# Substitutions in a nanobody against an Archaeoglobales phage head-tail adaptor

Target, the phage head-tail adaptor: MSFEHILEKRGYPVQIIKIQEVNNNGIIQRTESDPIQTKAIVQSLSKEELTYWRDLGYAKVQLKAYFRPDESIDVGDMVEIDGKRYHIKTFENHTAVGINGYKVAILGEEHDG

Starting nanobody binder, numbered sequentially like the target: QVQLQESGGGLVQPGGSLRLSCAASGSIFSRLTLGWYRQDPGKGRELVALILPDGSTRYAGSVKGRFTISRDNAKNTVYLEMSSLKPEDTAVYYCNAVDRGSLYGARFFWGQGTQVTVSS

All structures and binding effects here are computed estimates that would need confirming by experiment.

## Round 1: Leu52Arg, Gly101Arg and Gly105Asn

Leu52Arg, Gly101Arg and Gly105Asn were likely a setback for binding. Originally, Leu52 in CDR2 touched target Leu56, while in CDR3 the Gly101 backbone hydrogen-bonded to target Tyr102 and Gly105 grazed target Lys64 and Tyr66. The variant could not be placed reliably, leaving the cause unclear.

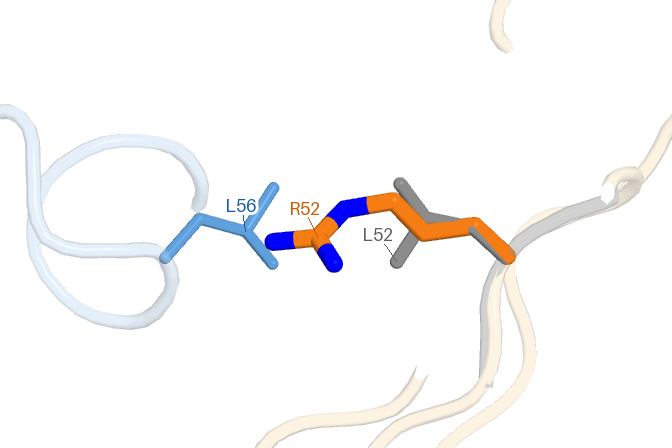
Leu52Arg near target Leu56, overlaid on the earlier pose, with the old side chain gray, the new one orange and target residues blue. Only one of the repeated predictions is pictured each time, with dashes for its possible hydrogen bonds; some don't hold up in repeat predictions, and the text doesn't count them.

## Round 2: Arg100Tyr, Leu103Ile and Phe108Asn

Predicted binding after Arg100Tyr, Leu103Ile and Phe108Asn, all in CDR3, was worse than that of the starting design. Arg100 had formed a salt bridge with target Glu92, Leu103 had nestled against target Phe3, Tyr66 and Tyr102, and Phe108 had covered target Glu48, Glu49 and Tyr52. No dependable pose emerged to show which change mattered.

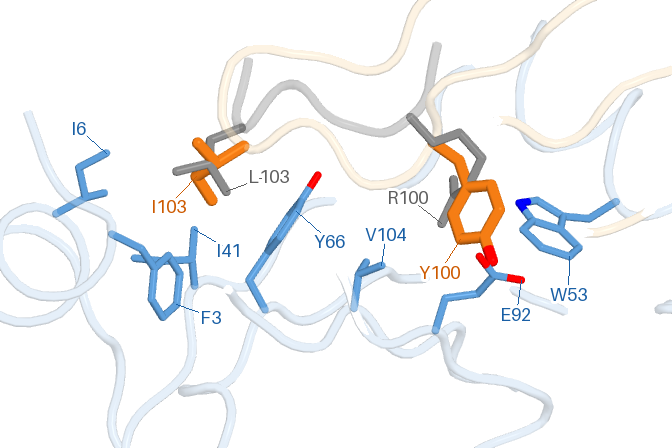
Leu103Ile and Arg100Tyr with target Phe3, Trp53, Tyr66 and Glu92.

## Round 3: Arg100Trp

With Arg100Trp alone, predicted recognition of the target improved greatly. Tryptophan kept arginine's contacts with target Tyr52 and Trp53, reached target Lys64, Phe91, Val104 and Ile106, and added a backbone hydrogen bond to Lys64. A hydrogen bond to target Glu92 replaced the salt bridge. The broad indole ring probably suited this largely hydrophobic site while still offering a polar NH. This became the best design so far.

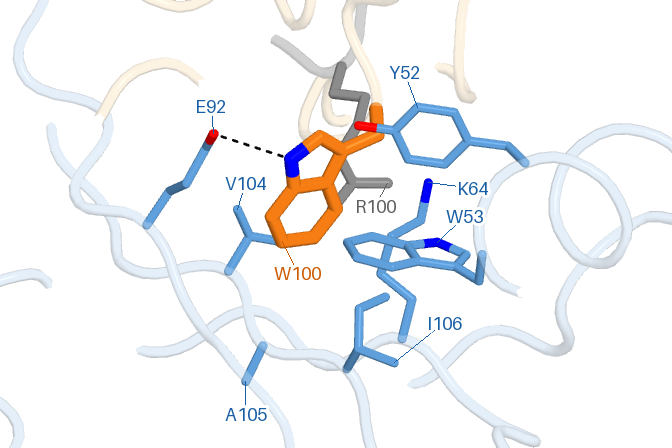
Arg100Trp among target Tyr52, Trp53, Lys64, Glu92, Val104 and Ile106.

## Round 4: Leu103Pro

Leu103Pro presumably made the binder inferior to the best design so far. Proline retained a backbone hydrogen bond to target Gln43 but lost leucine's packing against target Phe3, Tyr66 and Tyr102, perhaps because its ring was too short. The pose shifted, separating binder Thr33 from target Tyr52.

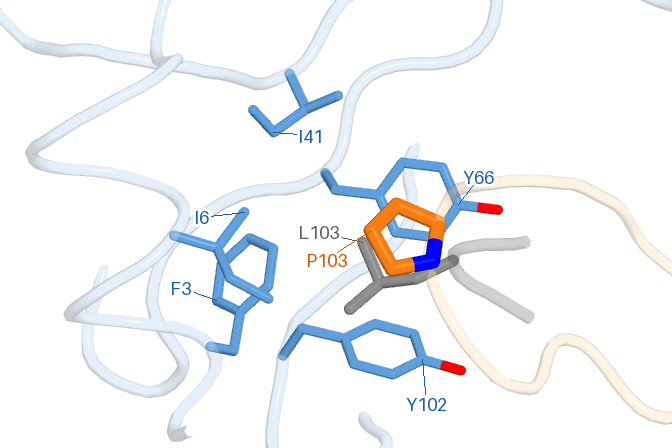
Leu103Pro beside target Phe3, Tyr66 and Tyr102.

## Round 5: Ser102Thr, Leu103Ile and Phe108Asn

Per the model, Ser102Thr, Leu103Ile and Phe108Asn probably impaired recognition severely. Binder Ser102 had made a backbone hydrogen bond to target Tyr66, but the variant's contacts were uncertain. Its other substitutions had also appeared together in round 2, so their effects remained entangled.

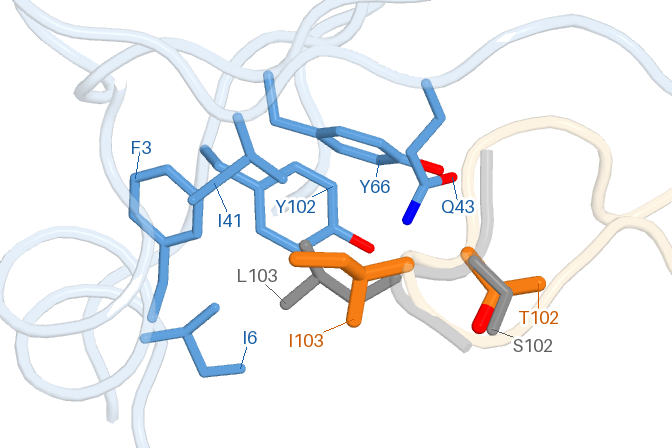
Leu103Ile and Ser102Thr near target Phe3, Gln43, Tyr66 and Tyr102.

## Round 6: Arg58Thr, Gly101Lys and Ala106Leu

Arg58Thr, Gly101Lys and Ala106Leu were likely a major setback. Arg58 in CDR2 had touched target Leu56 and hydrogen-bonded to its backbone, and Ala106 in CDR3 had rested on target Glu49. No trustworthy pose resulted. As in round 1, Gly101 had gained a long side chain, possibly straining the loop.

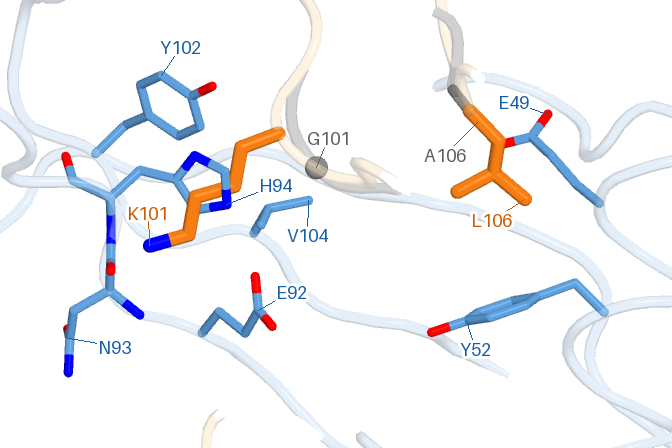
Gly101Lys and Ala106Leu, overlaid on the earlier pose, near target Glu49, Tyr52 and Tyr102.

## Round 7: Trp100Pro and Phe108Tyr

Modelled binding after Trp100Pro and Phe108Tyr was far worse than that of the best design so far, with no reliable placement. Phe108Tyr added only a hydroxyl, whereas proline removed both the indole and the backbone NH at position 100, making it the likelier, though unisolated, cause.

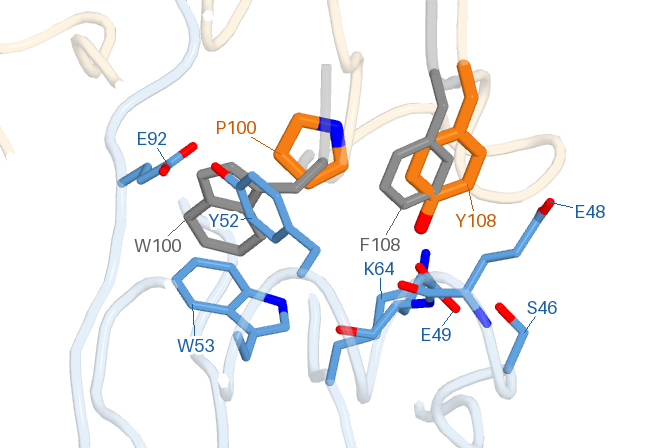
Trp100Pro and Phe108Tyr with target Glu48, Tyr52, Trp53 and Glu92.

## Round 8: Asp99Asn and Leu103Ile

With Asp99Asn and Leu103Ile in CDR3, predicted recognition improved. Residue 99 only brushed target His94, before and after. Isoleucine preserved the packing against target Phe3, Tyr66 and Tyr102, while its backbone hydrogen bond moved from target Gln43 to Tyr102. Either this adjustment or the removal of a negative charge could have helped. Both substitutions were carried forward, suggesting that isoleucine alone had not caused the losses in rounds 2 and 5.

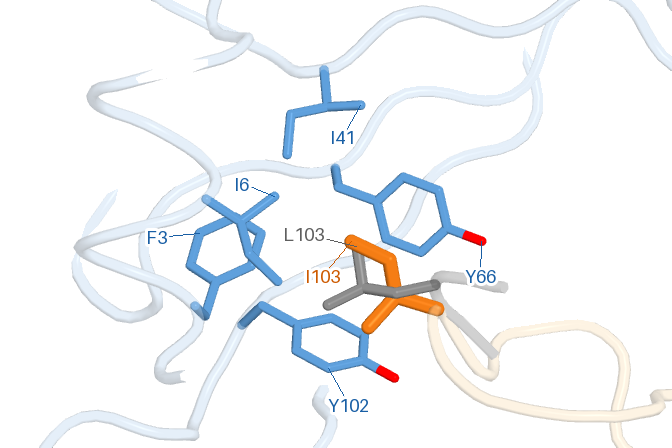
Leu103Ile beside target Phe3, Tyr66 and Tyr102.

## Round 9: Leu52Lys, Ala106Phe and Phe108Arg

Leu52Lys, Ala106Phe and Phe108Arg presumably made the binder far superior to the best design so far. Residue 106, by then without steady contact, took over Phe108's packing against target Glu48, Glu49 and Tyr52, while Arg108 formed a salt bridge with Glu48. Lys52 still touched target Leu56, although binder Ile103 lost target Phe3. Retaining aromatic cover while adding a complementary charge plausibly explained the gain, and all three were kept.

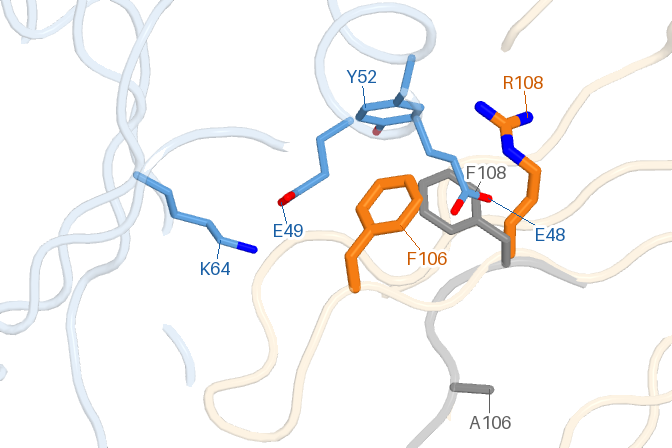
Ala106Phe and Phe108Arg near target Glu48, Glu49 and Tyr52, with the old binder overlaid on the new pose.

## Round 10: Arg58Phe, Gly101Arg and Ser102Leu

Per the model, Arg58Phe, Gly101Arg and Ser102Leu probably weakened recognition sharply. Leu102 packed against target Phe3, Ile6 and Tyr66, but hydrogen bonds vanished between binder 58 and target Asp55, binder 101 and target Tyr102, and binder 102 and target Tyr66. The pose shifted, and the new hydrophobic contacts apparently could not compensate.

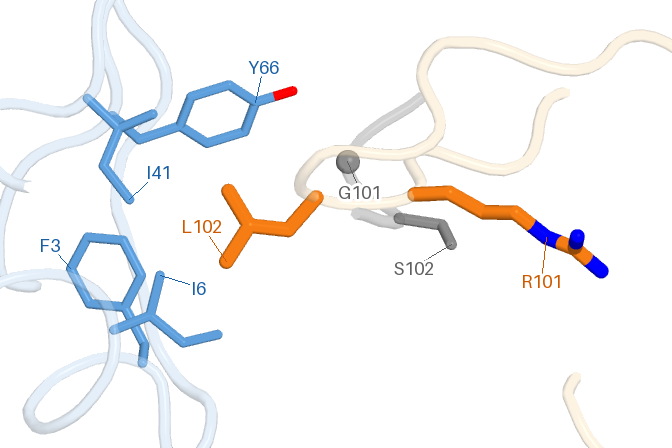
Ser102Leu and Gly101Arg near target Phe3, Ile6 and Tyr66, with the old binder overlaid on the new pose.

## Round 11: Thr33Ile

Thr33Ile, in CDR1, was likely a large setback. Threonine had touched and hydrogen-bonded to target Tyr52, whereas isoleucine merely grazed target Glu92. Binder Tyr37, Leu47 and Leu50 also lost their contacts with target Asp55. The small hydroxyl-bearing side chain may therefore have helped seat this whole face.

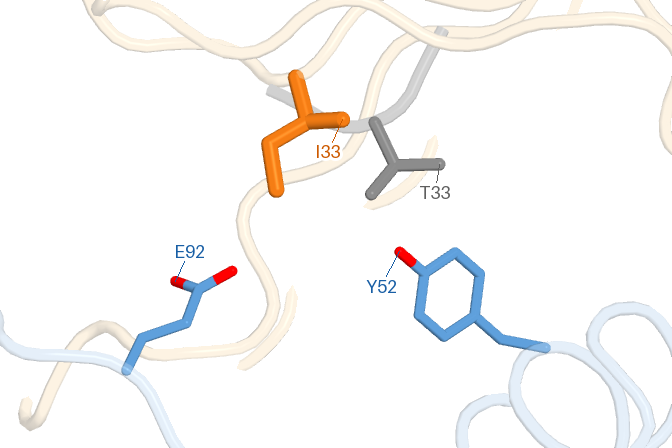
Thr33Ile with target Tyr52 and Glu92.

## Round 12: Val98Ile, Gly101Lys and Phe106Tyr

Computed binding after Val98Ile, Gly101Lys and Phe106Tyr was far worse than that of the best design so far. Val98 in CDR3 and Phe106 had both rested on target Tyr52. Enlarging them might have crowded it, but Gly101 was also replaced, and the uncertain pose could not settle the matter.

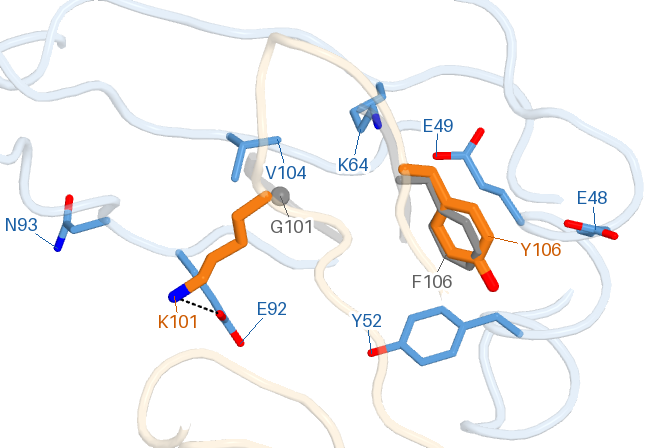
Phe106Tyr and Gly101Lys near target Glu48, Glu49, Tyr52 and Val104.

## Round 13: Lys52Met, Ser102Arg and Phe106Met

With Lys52Met, Ser102Arg and Phe106Met, predicted recognition deteriorated. Met52 added contact with target Trp53, Arg102 kept the backbone bond to target Tyr66, and Met106 touched the same residues as phenylalanine. The contacts did not explain the decline, though flexible methionine may have been a poorer cover than a rigid ring.

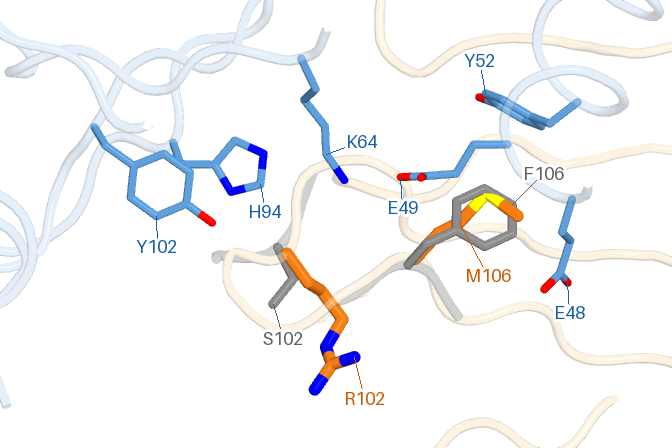
Phe106Met and Ser102Arg with target Glu48, Glu49, Tyr52 and Tyr102.

## Round 14: Leu50Asp, Ile103Gln and Phe106Tyr

Leu50Asp, Ile103Gln and Phe106Tyr presumably made the binder far inferior to the best design so far, and no credible pose emerged. Leu50 in CDR2 had lain against target Asp55 and Leu56, so aspartate risked charge repulsion. Glutamine and tyrosine also brought polar groups into packing positions.

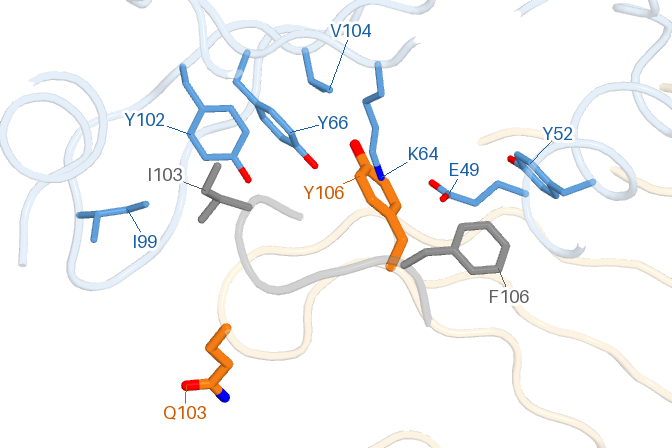
Phe106Tyr and Ile103Gln, overlaid on the earlier pose, near target Glu49, Tyr52, Tyr66 and Tyr102.

## Round 15: Arg108Pro

Per the model, Arg108Pro probably impaired recognition greatly. Proline touched target Glu48 but could not form arginine's salt bridge, and new contacts from binder Tyr104 to target Ala96 and Val97 did not offset the change. The charge pair probably mattered, although proline may also have distorted the loop.

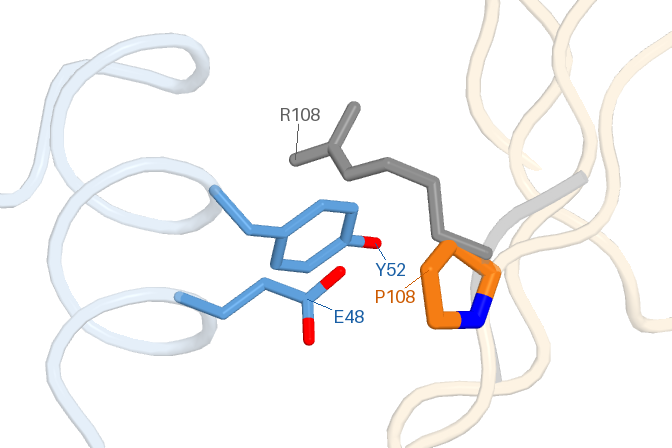
Arg108Pro beside target Glu48 and Tyr52.

## Round 16: Leu50Ala and Phe106Leu

Leu50Ala and Phe106Leu were likely a setback. Alanine lost target Asp55 and scarcely reached target Leu56, while Leu106 kept phenylalanine's partners. Elsewhere, binder Arg108 lost its salt bridge and Ile103 its packing against target Tyr102. The smaller side chains may have loosened the fit.

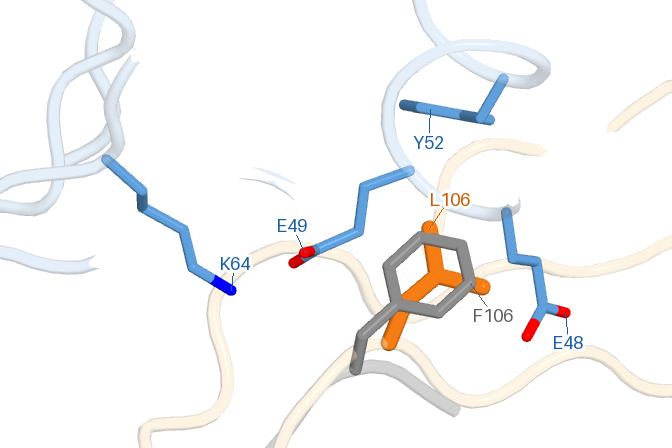
Phe106Leu with target Glu48, Glu49 and Tyr52.

## Round 17: Trp100Val, Gly101Lys and Ile103Tyr

Predicted binding after Trp100Val, Gly101Lys and Ile103Tyr was far worse than that of the best design so far. The variant could not be positioned with confidence. Valine was probably too small for tryptophan's site, but the accompanying substitutions prevented any firm attribution.

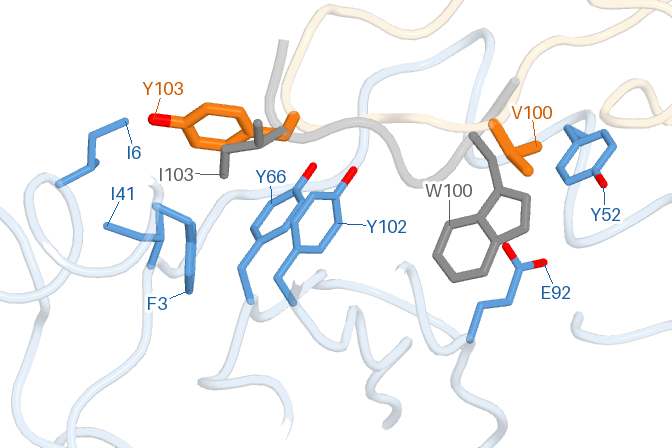
Ile103Tyr and Trp100Val among target Phe3, Tyr52, Tyr66, Glu92 and Tyr102.

## Round 18: Pro53Leu

With Pro53Leu in CDR2, modelled recognition deteriorated. Proline had only skimmed target Glu92, and leucine gained contact with target His94. However, binder Thr33 lost target Tyr52, and binder Tyr37 lost its hydrogen bond to target Asp55. Proline may have helped by holding the loop's shape.

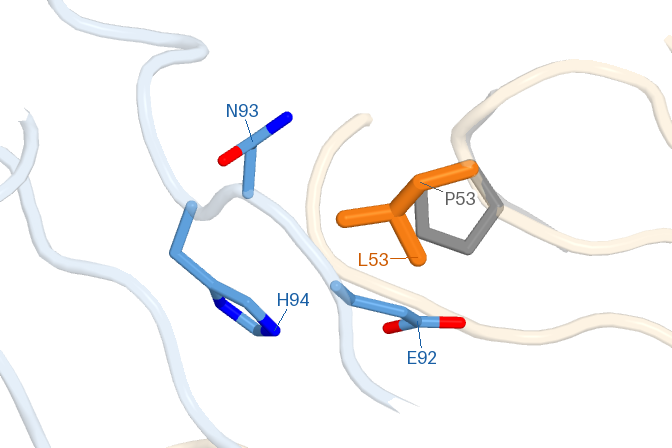
Pro53Leu near target Glu92 and His94, with the old binder overlaid on the new pose.

## The final design

The round 9 design was the overall best, combining Leu52Lys, Asp99Asn, Arg100Trp, Leu103Ile, Ala106Phe and Phe108Arg. It had a confidently modelled interface and was predicted to bind far better than the start.

Final sequence: QVQLQESGGGLVQPGGSLRLSCAASGSIFSRLTLGWYRQDPGKGRELVALIKPDGSTRYAGSVKGRFTISRDNAKNTVYLEMSSLKPEDTAVYYCNAVNWGSIYGFRRFWGQGTQVTVSS

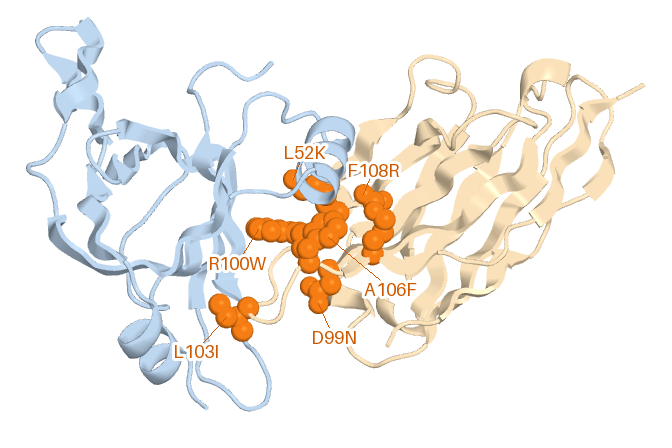
The final complex, with the target pale blue, the binder pale orange and side chains that differ from the start as orange spheres.

## What this target wants from a binder

The predictions favored an interface carried largely by CDR3. The clearest gain came from tryptophan at binder position 100, against target Tyr52, Trp53, Val104 and Ile106. They also favored a branched aliphatic residue at 103 against target Tyr66 and Tyr102, phenylalanine at 106 over target Glu48, Glu49 and Tyr52, and arginine at 108 to pair with Glu48.

Supporting these were binder Thr33 and Val98 at target Tyr52, and binder Tyr37, Leu47, Leu50, Lys52 and Arg58 around target Asp55 and Leu56. Binder Gly101 and Ser102 supplied backbone hydrogen bonds.

The predictions disfavored proline at binder positions 103 and 108, isoleucine at 33 and leucine at 53. They also argued against long basic residues at 101 and against shrinking residues 50 or 100, though those changes were only tested in combinations. New hydrophobic contacts did not pay when established hydrogen bonds were lost with them.